# Nanobody design against a Venturia AA1-like domain

A tryptophan on a beta strand was the most distinctive residue of this site on an AA1-like domain-containing protein from Venturia. Tyrosine, isoleucine and valine side chains lay nearby, with loops carrying both polar and hydrophobic residues around them. Every structure and every effect on binding described here was predicted by computation, and none was measured.

The target, possibly one domain of a longer protein: MVSFTTLFATVAATASIVAASPFTRPDPPTTSACGGSNDEVLKITDFFSRKYDGINIATLGFNISATNGGELNFRCAPYDPAIDATAAQFEDKRVYFCAKDSSFSFSFENAANQLYLWQTIVTDTNILVGNGTIPNYCHAGGSSQTDMVCQQVADVNITMVQSA

The starting nanobody: EVQLVESGGGLVQAGGSLRLSCAASGSIFSNNIMGWYRQAPGKQRVVVASIITDTRTAYSNSVKGRFTISRDNAKNTVYLQMNSLKPEDTAVYYCWLYGVRLELYWGQGTQVTVSS

Computed backbone of the complex, before any changes:
């Protein structure tokens, strides 16, 4: 019988200059002729979730990247600041930061495959919000009879709008 | 369903302080984004401050350095400490909260009046 040893890299806490957010708000969108503005559009790729029991998400992650000339490109996973760690058990009734000190927060509704996003800017009270359905396909994960891995099958664009 | 109840408003002289409280009940989660906005007579509603967790806050330029937002997750309560109050701060102050599916909840408001 092979014993599994879980190795987690321990990152030593260091005092550091305020880390740049993986995303800073680009220049404000211009107003259109109809009185609207061009909103920020984010691309979601490489969504992955694992359901050891075939039902409940244990872990998930996805990539957020800017469109239309932005430089944002980072991996989002459910960071919980209350425990200063990635959540050991994902809950779809919870809001998570995408990473420590991230300007992005999210929730994910497993039953609907619906992603909800918040983006905050440190110097600005405006909150950008958006949501979208993540099409994915689930297949056997291999660790047990019930283990499932679900992977994104199409890129998703989420329009982020200013919260009124 | 979430319910929000604001309190702590009143009449205060310019330069004074008030502390607003907003108690949240119902289906509440510890990382929900909450905040305050205000509406002065005859004016549009504007955001004053927001809080995601006890370490991530933002303020409008008109209140930076004078107002402090804070959160007590054990009590499901958000606070707005308002110092160095000015007559321009006179408004109805509303607490708001985002639910996990982007639902926006707000309360009935609390009146703050700052006399010169």
């Amino acid at each position: 019988m092979v014993s599994f040893t879980t190795l987690f890299a321990t990152v030593a806490a260091t005092a550091s200059i305020v880390a740049a957010s993986p995303f800073t708000r680009p220049d404000p969108p211009t107003t259109s002729a109809c009185g609207g503005s061009n909103d920020e559009v984010l691309k979601i790729t490489d969504f992955f979730s694992r359901k050891y029991d075939g039902i409940n998400i244990a872990t998930l992650g996805f990539n957020i990247s800017a469109t239309n000339g932005g430089e944002l490109n980072f991996r989002c996973a459910p960071y919980d600041p209350a425990i200063d760690a990635t959540a050991a058990q994902f809950e779809d009734k919870r809001v998570y930061f995408c990473a420590k000190d991230s300007s992005f927060s999210f929730s994910f509704e497993n039953a609907a495959n619906q992603l909800y996003l918040w983006q905050t800017i440190v110097t600005d009270t405006n909150i950008l919000v958006g949501n979208g359905t993540i099409p994915n396909y689930c297949h056997a994960g291999g660790s047990s009879q019930t283990d499932m891995v679900c992977q994104q099958v199409a890129d998703v664009n989420i329009t982020m709008v200013q919260s009124a | 369903e979430v319910q929000l109840v604001e309190s702590g408003g009143g009449l205060v002289q310019a330069g004074g302080s008030l502390r607003l409280s907003c108690a949240a009940s119902g289906s509440i989660f510890s990382n929900n984004i909450m905040g305050w906005y205000r509406q002065a007579p005859g004016k549009q509603r504007v955001v004053v401050a927001s809080i995601i967790t006890d370490t991530r806050t933002a303020y409008s330029n008109s209140v930076k350095g004078r107002f402090t937002i804070s959160r007590d997750n054990a009590k499901n309560t958000v606070y707005l400490q308002m110092n160095s109050l000015k007559p321009e701060d006179t408004a109805v102050y509303y607490c708001w909260l985002y639910g996990v599916r982007l639902e926006l909840y707000w309360g009935q408001g609390t009146q703050v009046t700052v006399s010169s």

Both chains are numbered sequentially, without an antibody numbering scheme. Initially, the binder's CDR3 covered the target's Y116, W118 and V129, CDR1 lay by K93 and V95, and CDR2 reached F97, T120 and T125.

Each mutant was made from the baseline, the best design up to that point. Its substitutions, all in the binder, were carried forward only if predicted binding was stronger.

## CDR1 and CDR2 along the strands and loops

I33E with S50R made predicted binding far weaker. The binder's I33 had rested against the target's W118 and I127, while its S50 only grazed T125. The mutant could not be placed reliably, perhaps because two charged side chains had arrived beside a hydrophobic surface.

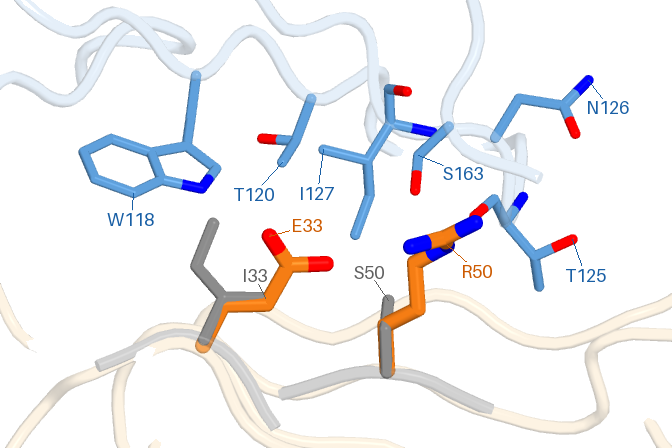
I33E and S50R overlaid on the earlier pose near the target's W118, T125 and I127, with old side chains gray, new ones orange and target residues blue. The close-ups each come from a single predicted structure, whose polar contacts are dashed; a bond that most other predictions lack is treated as absent in the text.

F29D with R56Y was expected to hurt. Aspartate lost the phenylalanine's contact with the target's K93. Tyrosine exchanged a hydrogen bond to the target's S102 backbone for one to the D101 backbone, and met Y79, P81 and F97. The binder shifted, its N31 leaving the target's V95 for R94 and its V47 leaving T125. These losses may have outweighed the new contacts.

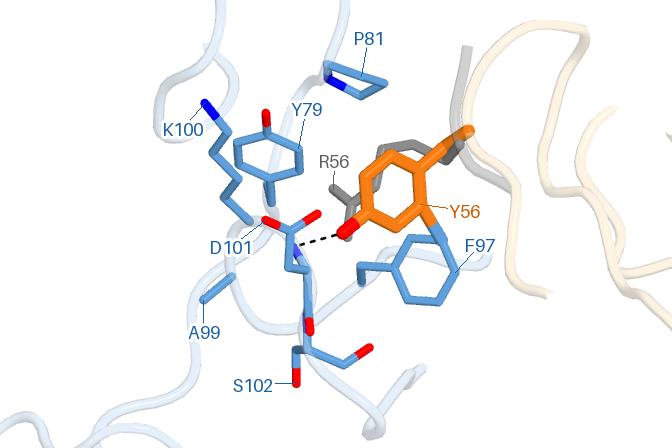
R56Y beside the target's Y79, P81, F97 and D101, with the old binder overlaid on the new pose.

## The CDR3 tip and the flanking loops

Predicted binding was weaker with R56S, A58L and V100P. Serine gave up the bond to the target's S102 and touched F97, while leucine met T120 where alanine had met T125. Proline kept the backbone hydrogen bond to the target's S107 but traded R94 and V95 for K93. In the shifted pose, the binder's N31 again lost its bond to the V95 backbone, a possible part of the cost.

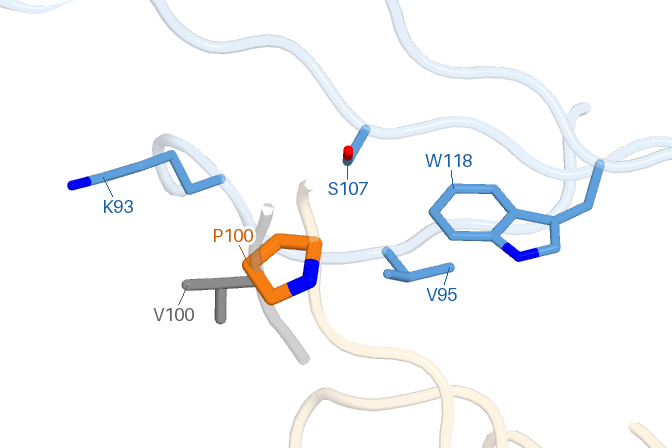
V100P near the target's K93, V95 and S107, with the old binder overlaid on the new pose.

Combining N31W, R56N and L102T was expected to hurt badly, and no dependable complex emerged. The binder's N31 and R56 had both bonded to target backbone, and its L102 had spanned the target's Y116, W118 and V129 through N131. Threonine would probably cover less of that patch, though any of the three substitutions could have been responsible.

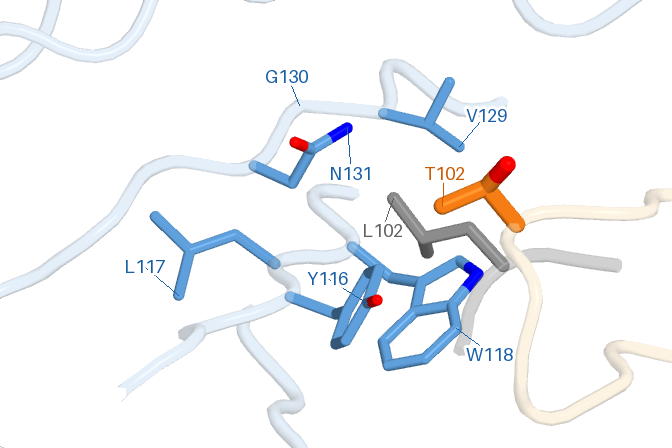
L102T among the target's Y116, W118, V129 and N131.

With S30E and W96V, predicted binding was stronger, and this mutant became the baseline. Serine had brushed the target's R94, and glutamate only brushed A82. Valine lost the tryptophan's contact with the target's I127, and the binder's Y98 lost V129. These contacts did not explain the gain, and neither substitution could be credited alone.

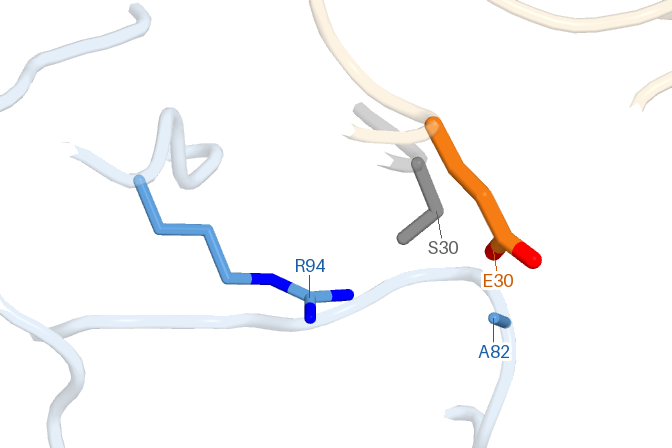
S30E with the target's A82 and R94.

R56S and V100P, made on this baseline, gave much weaker predicted binding. Here the binder's R56 had lain against the target's F97 and hydrogen-bonded to T120 and the S102 backbone, while its V100 had touched K93 and bonded to S107. The mutant's placement was uncertain. Serine probably lacked the reach to replace the arginine, and proline may have constrained CDR3.

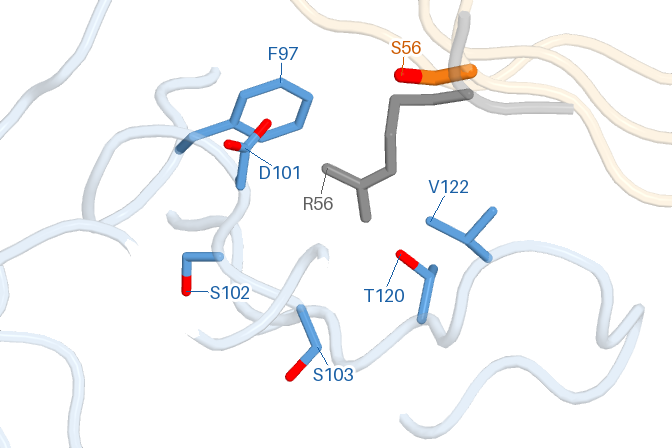
R56S overlaid on the earlier pose, by the target's F97, S102 and T120.

F29Y, G99A and V100I together were expected to hurt severely. The binder's F29 had leaned on the target's R94, its G99 had skimmed W118, and its V100 had sat by K93 and S107. Each substitution added just a hydroxyl or a methyl group, yet no trustworthy pose resulted. Crowding at the CDR3 tip was one possible cause.

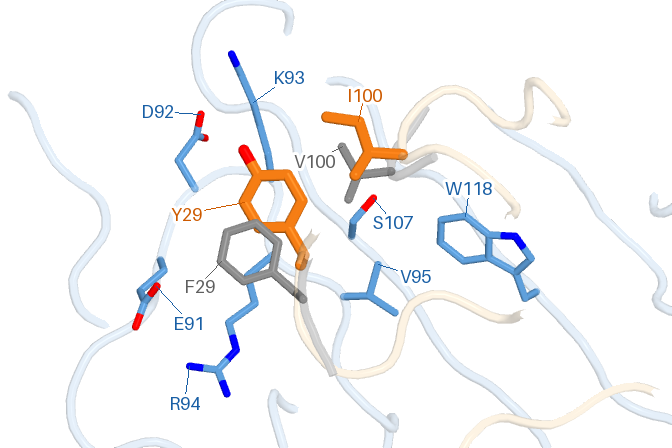
V100I and F29Y near the target's K93, R94, S107 and W118.

A large drop in predicted binding followed A58N with L102F. The binder's A58 had nestled against the target's T123 to T125 loop, and its L102 against Y116, W118, V129 and G130. Both replacements were bulkier and may have fitted poorly, but there was no reliable model to show it.

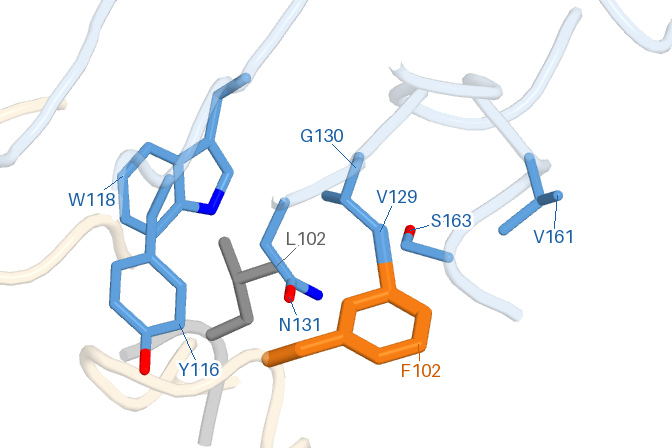
L102F beside the target's Y116, W118, V129 and G130.

N32G with L104D also left predicted binding far weaker, with the binder's position unresolved. Its N32 had made only glancing contact with the target's V95, as had its L104 with S163 and A164. Such light contacts did not account for the result, although glycine might have loosened CDR1 and aspartate might have disturbed CDR3.

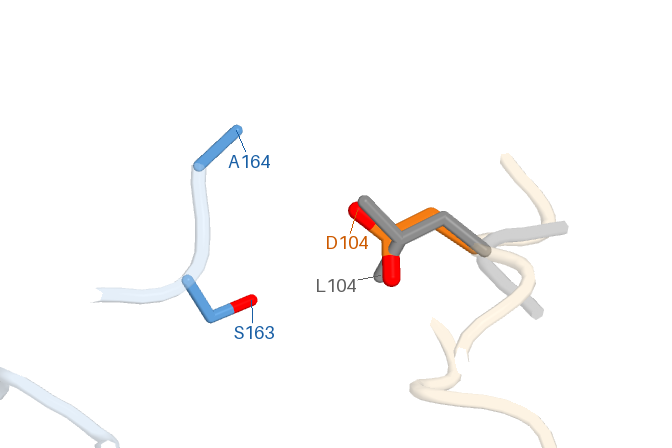
L104D next to the target's S163 and A164.

The pair A58F and V100P was expected to hurt considerably. Phenylalanine met the target's T120 instead of the T123 to T125 loop, while proline preserved the contacts with K93 and S107. The binder moved, its F29 losing the target's R94 and its I33 losing I127. The large ring may have displaced it, although an effect of proline could not be excluded.

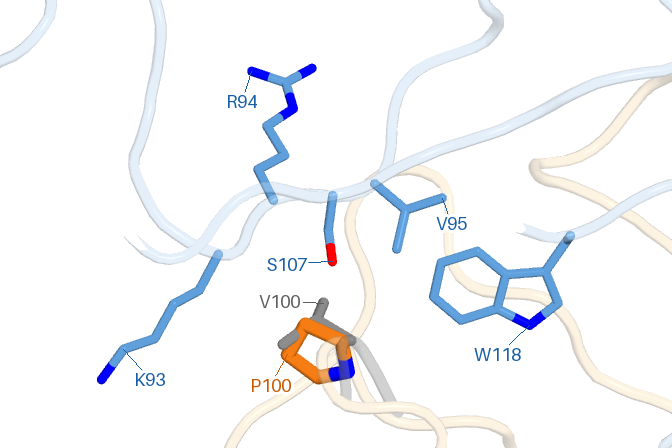
V100P with the target's K93, R94, V95 and S107.

## The Y116 and W118 patch and CDR1

For F29Y with L102I, predicted binding was weaker. Tyrosine lay against the target's K93 where phenylalanine had met R94. Isoleucine touched the same target residues as leucine: Y116, W118, V129 and G130. The contacts offered little explanation, though branching closer to the backbone could have altered the fit.

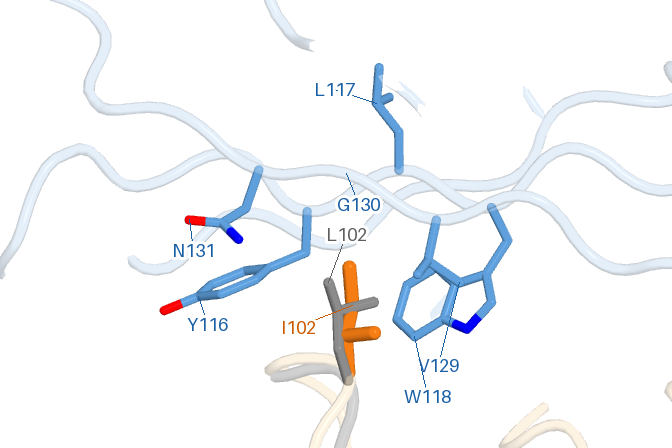
L102I against the target's Y116, W118, V129 and G130.

N31E and L102F were expected to hurt greatly, and the complex could not be modelled with confidence. The binder's N31 had touched the target's P81 and V95 and bonded to the V95 backbone, a role that longer, charged glutamate might not fill. Phenylalanine again replaced the leucine on the target's Y116 and W118, but with a second substitution present its share remained unknown.

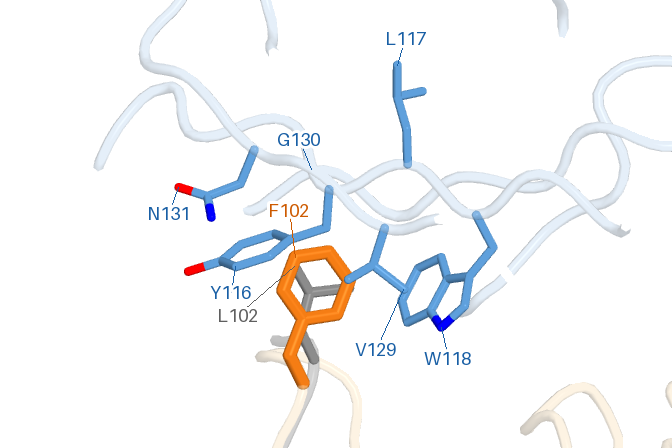
L102F near the target's Y116, W118, V129 and N131.

## The surface from F97 to I127

I33P, S50V and V96W were expected to help, and all three entered the baseline. Proline kept the target's W118 but let go of I127. Valine reached T125 and I127 where serine had made no lasting contact, and the restored tryptophan regained I127. Fuller hydrophobic cover of that isoleucine may have contributed.

Elsewhere, the binder's E30 formed a salt bridge with the target's R94 as its F29 left that residue. Its Y98 traded the target's I127 for V129, and its R101 gained contact with E109.

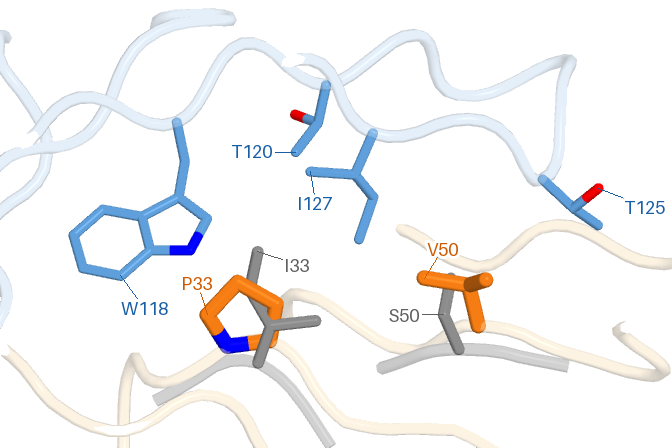
I33P and S50V by the target's W118, T125 and I127.

Predicted binding grew stronger with I52Q and T53S, which were carried forward. Glutamine stayed against the target's F97 and replaced isoleucine's contact with T120 by a hydrogen bond to S105. Serine kept the threonine's contact with F97, and as the pose shifted, the binder's L102 reached the target's N131. Glutamine plausibly suited this spot because its stem could lie along a ring while its amide found a polar partner.

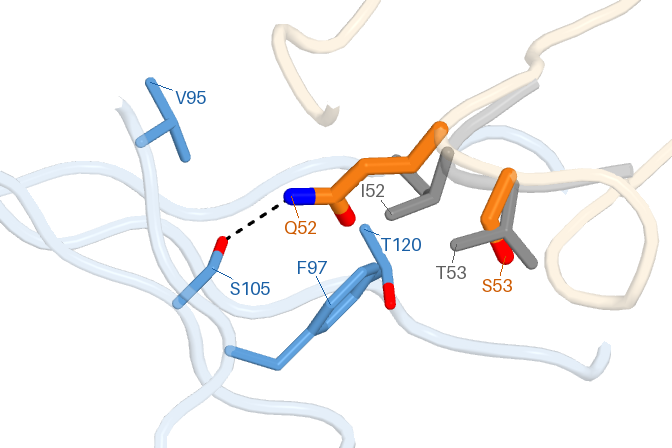
I52Q and T53S beside the target's F97, S105 and T120, with the old binder overlaid on the new pose.

V50A, S53I and L104D gave far weaker predicted binding and no settled pose. The binder's V50 had covered the target's T125 and I127, its S53 had touched F97, and its L104 now lay on P26. Shrinking the valine, crowding F97 or placing a charge against the target's proline could each have contributed.

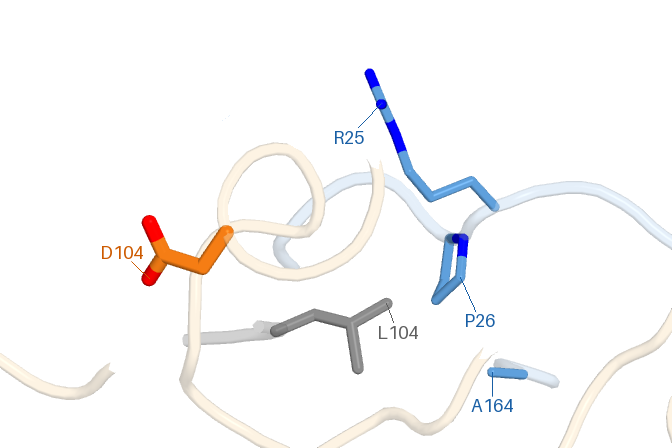
L104D overlaid on the earlier pose near the target's R25, P26 and A164.

## CDR3 from S163 to E109

A58T with Y98N was expected to hurt heavily. The binder's A58 had only skirted the target's loop around V122 and D124. Its Y98, however, had stretched across W118, I127, V129 and S163, hydrogen-bonding to that serine. No credible pose was found, and losing the aromatic ring seemed the likelier cause.

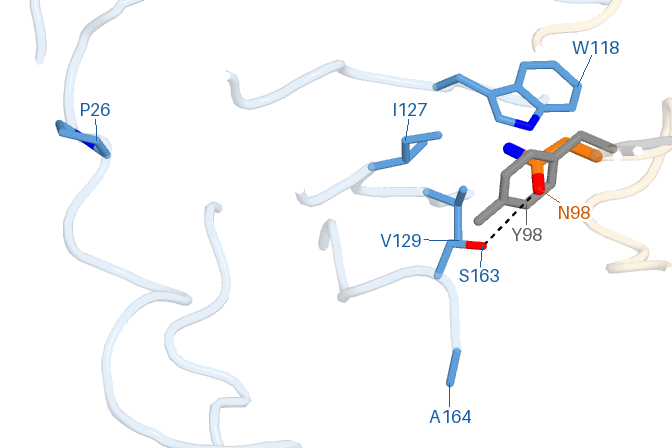
Y98N among the target's W118, I127, V129 and S163.

Much weaker predicted binding came from V100I, R101H and L104T, whose complex was too uncertain to interpret. The binder's V100 had met the target's K93, R94 and S107, and its L104 had met P26. Its R101 had lain along Y116 and formed a salt bridge with E109, which shorter, mostly neutral histidine would probably not sustain.

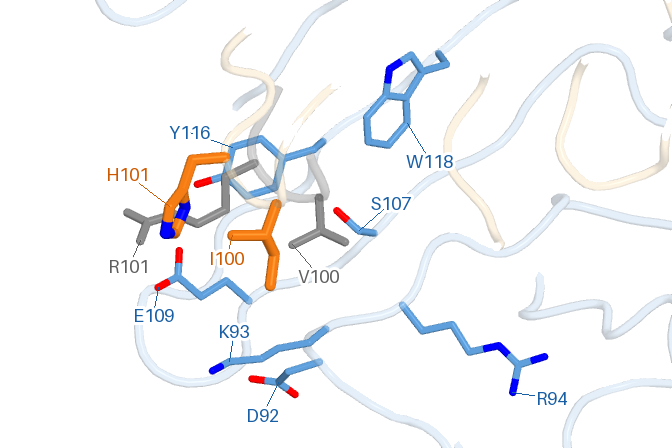
V100I and R101H overlaid on the earlier pose by the target's K93, S107, E109 and Y116.

## The whole interface

The best design carried S30E, I33P, S50V, I52Q and T53S, with W96 back as it began. Its interface was modelled confidently, and its predicted binding was far stronger than the starting nanobody's.

Its sequence: EVQLVESGGGLVQAGGSLRLSCAASGSIFENNPMGWYRQAPGKQRVVVAVIQSDTRTAYSNSVKGRFTISRDNAKNTVYLQMNSLKPEDTAVYYCWLYGVRLELYWGQGTQVTVSS

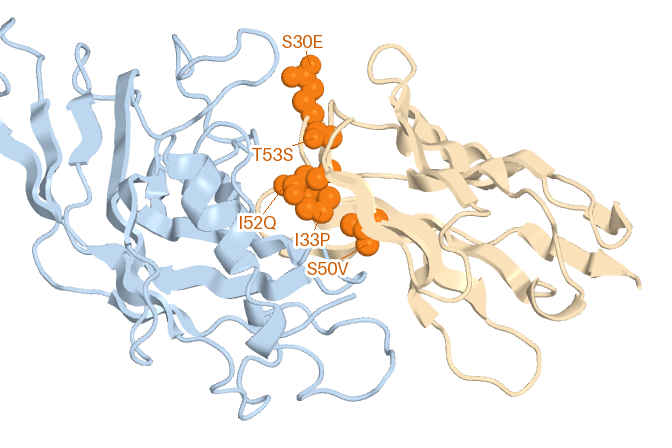
The final complex, with the target pale blue, the binder pale orange and side chains that differ from the start as orange spheres.

No substitution was tested alone, so the preferences below are inferences. The predictions favored hydrophobic cover of the target's Y116, W118, I127 and V129, supplied by the binder's Y98, L102 and W96, with compact P33 and V50 alongside.

Around that core, they favored matched polar partners: the binder's E30 for the target's R94, R101 for E109, and Q52 for S105. The binder's N31 bonded to the target's V95 backbone and its V100 backbone to S107, while its S53 and R56 lay against F97.

The predictions disfavored mutants that put charges at binder positions 33 and 50, enlarged A58, or replaced N31, R56, Y98, V100, R101, L102 or L104. Even conservative CDR3 substitutions appeared only in mutants with weaker predicted binding. Overall, the models favored leaving the CDR3 tip intact and tuning CDR1 and CDR2 around it.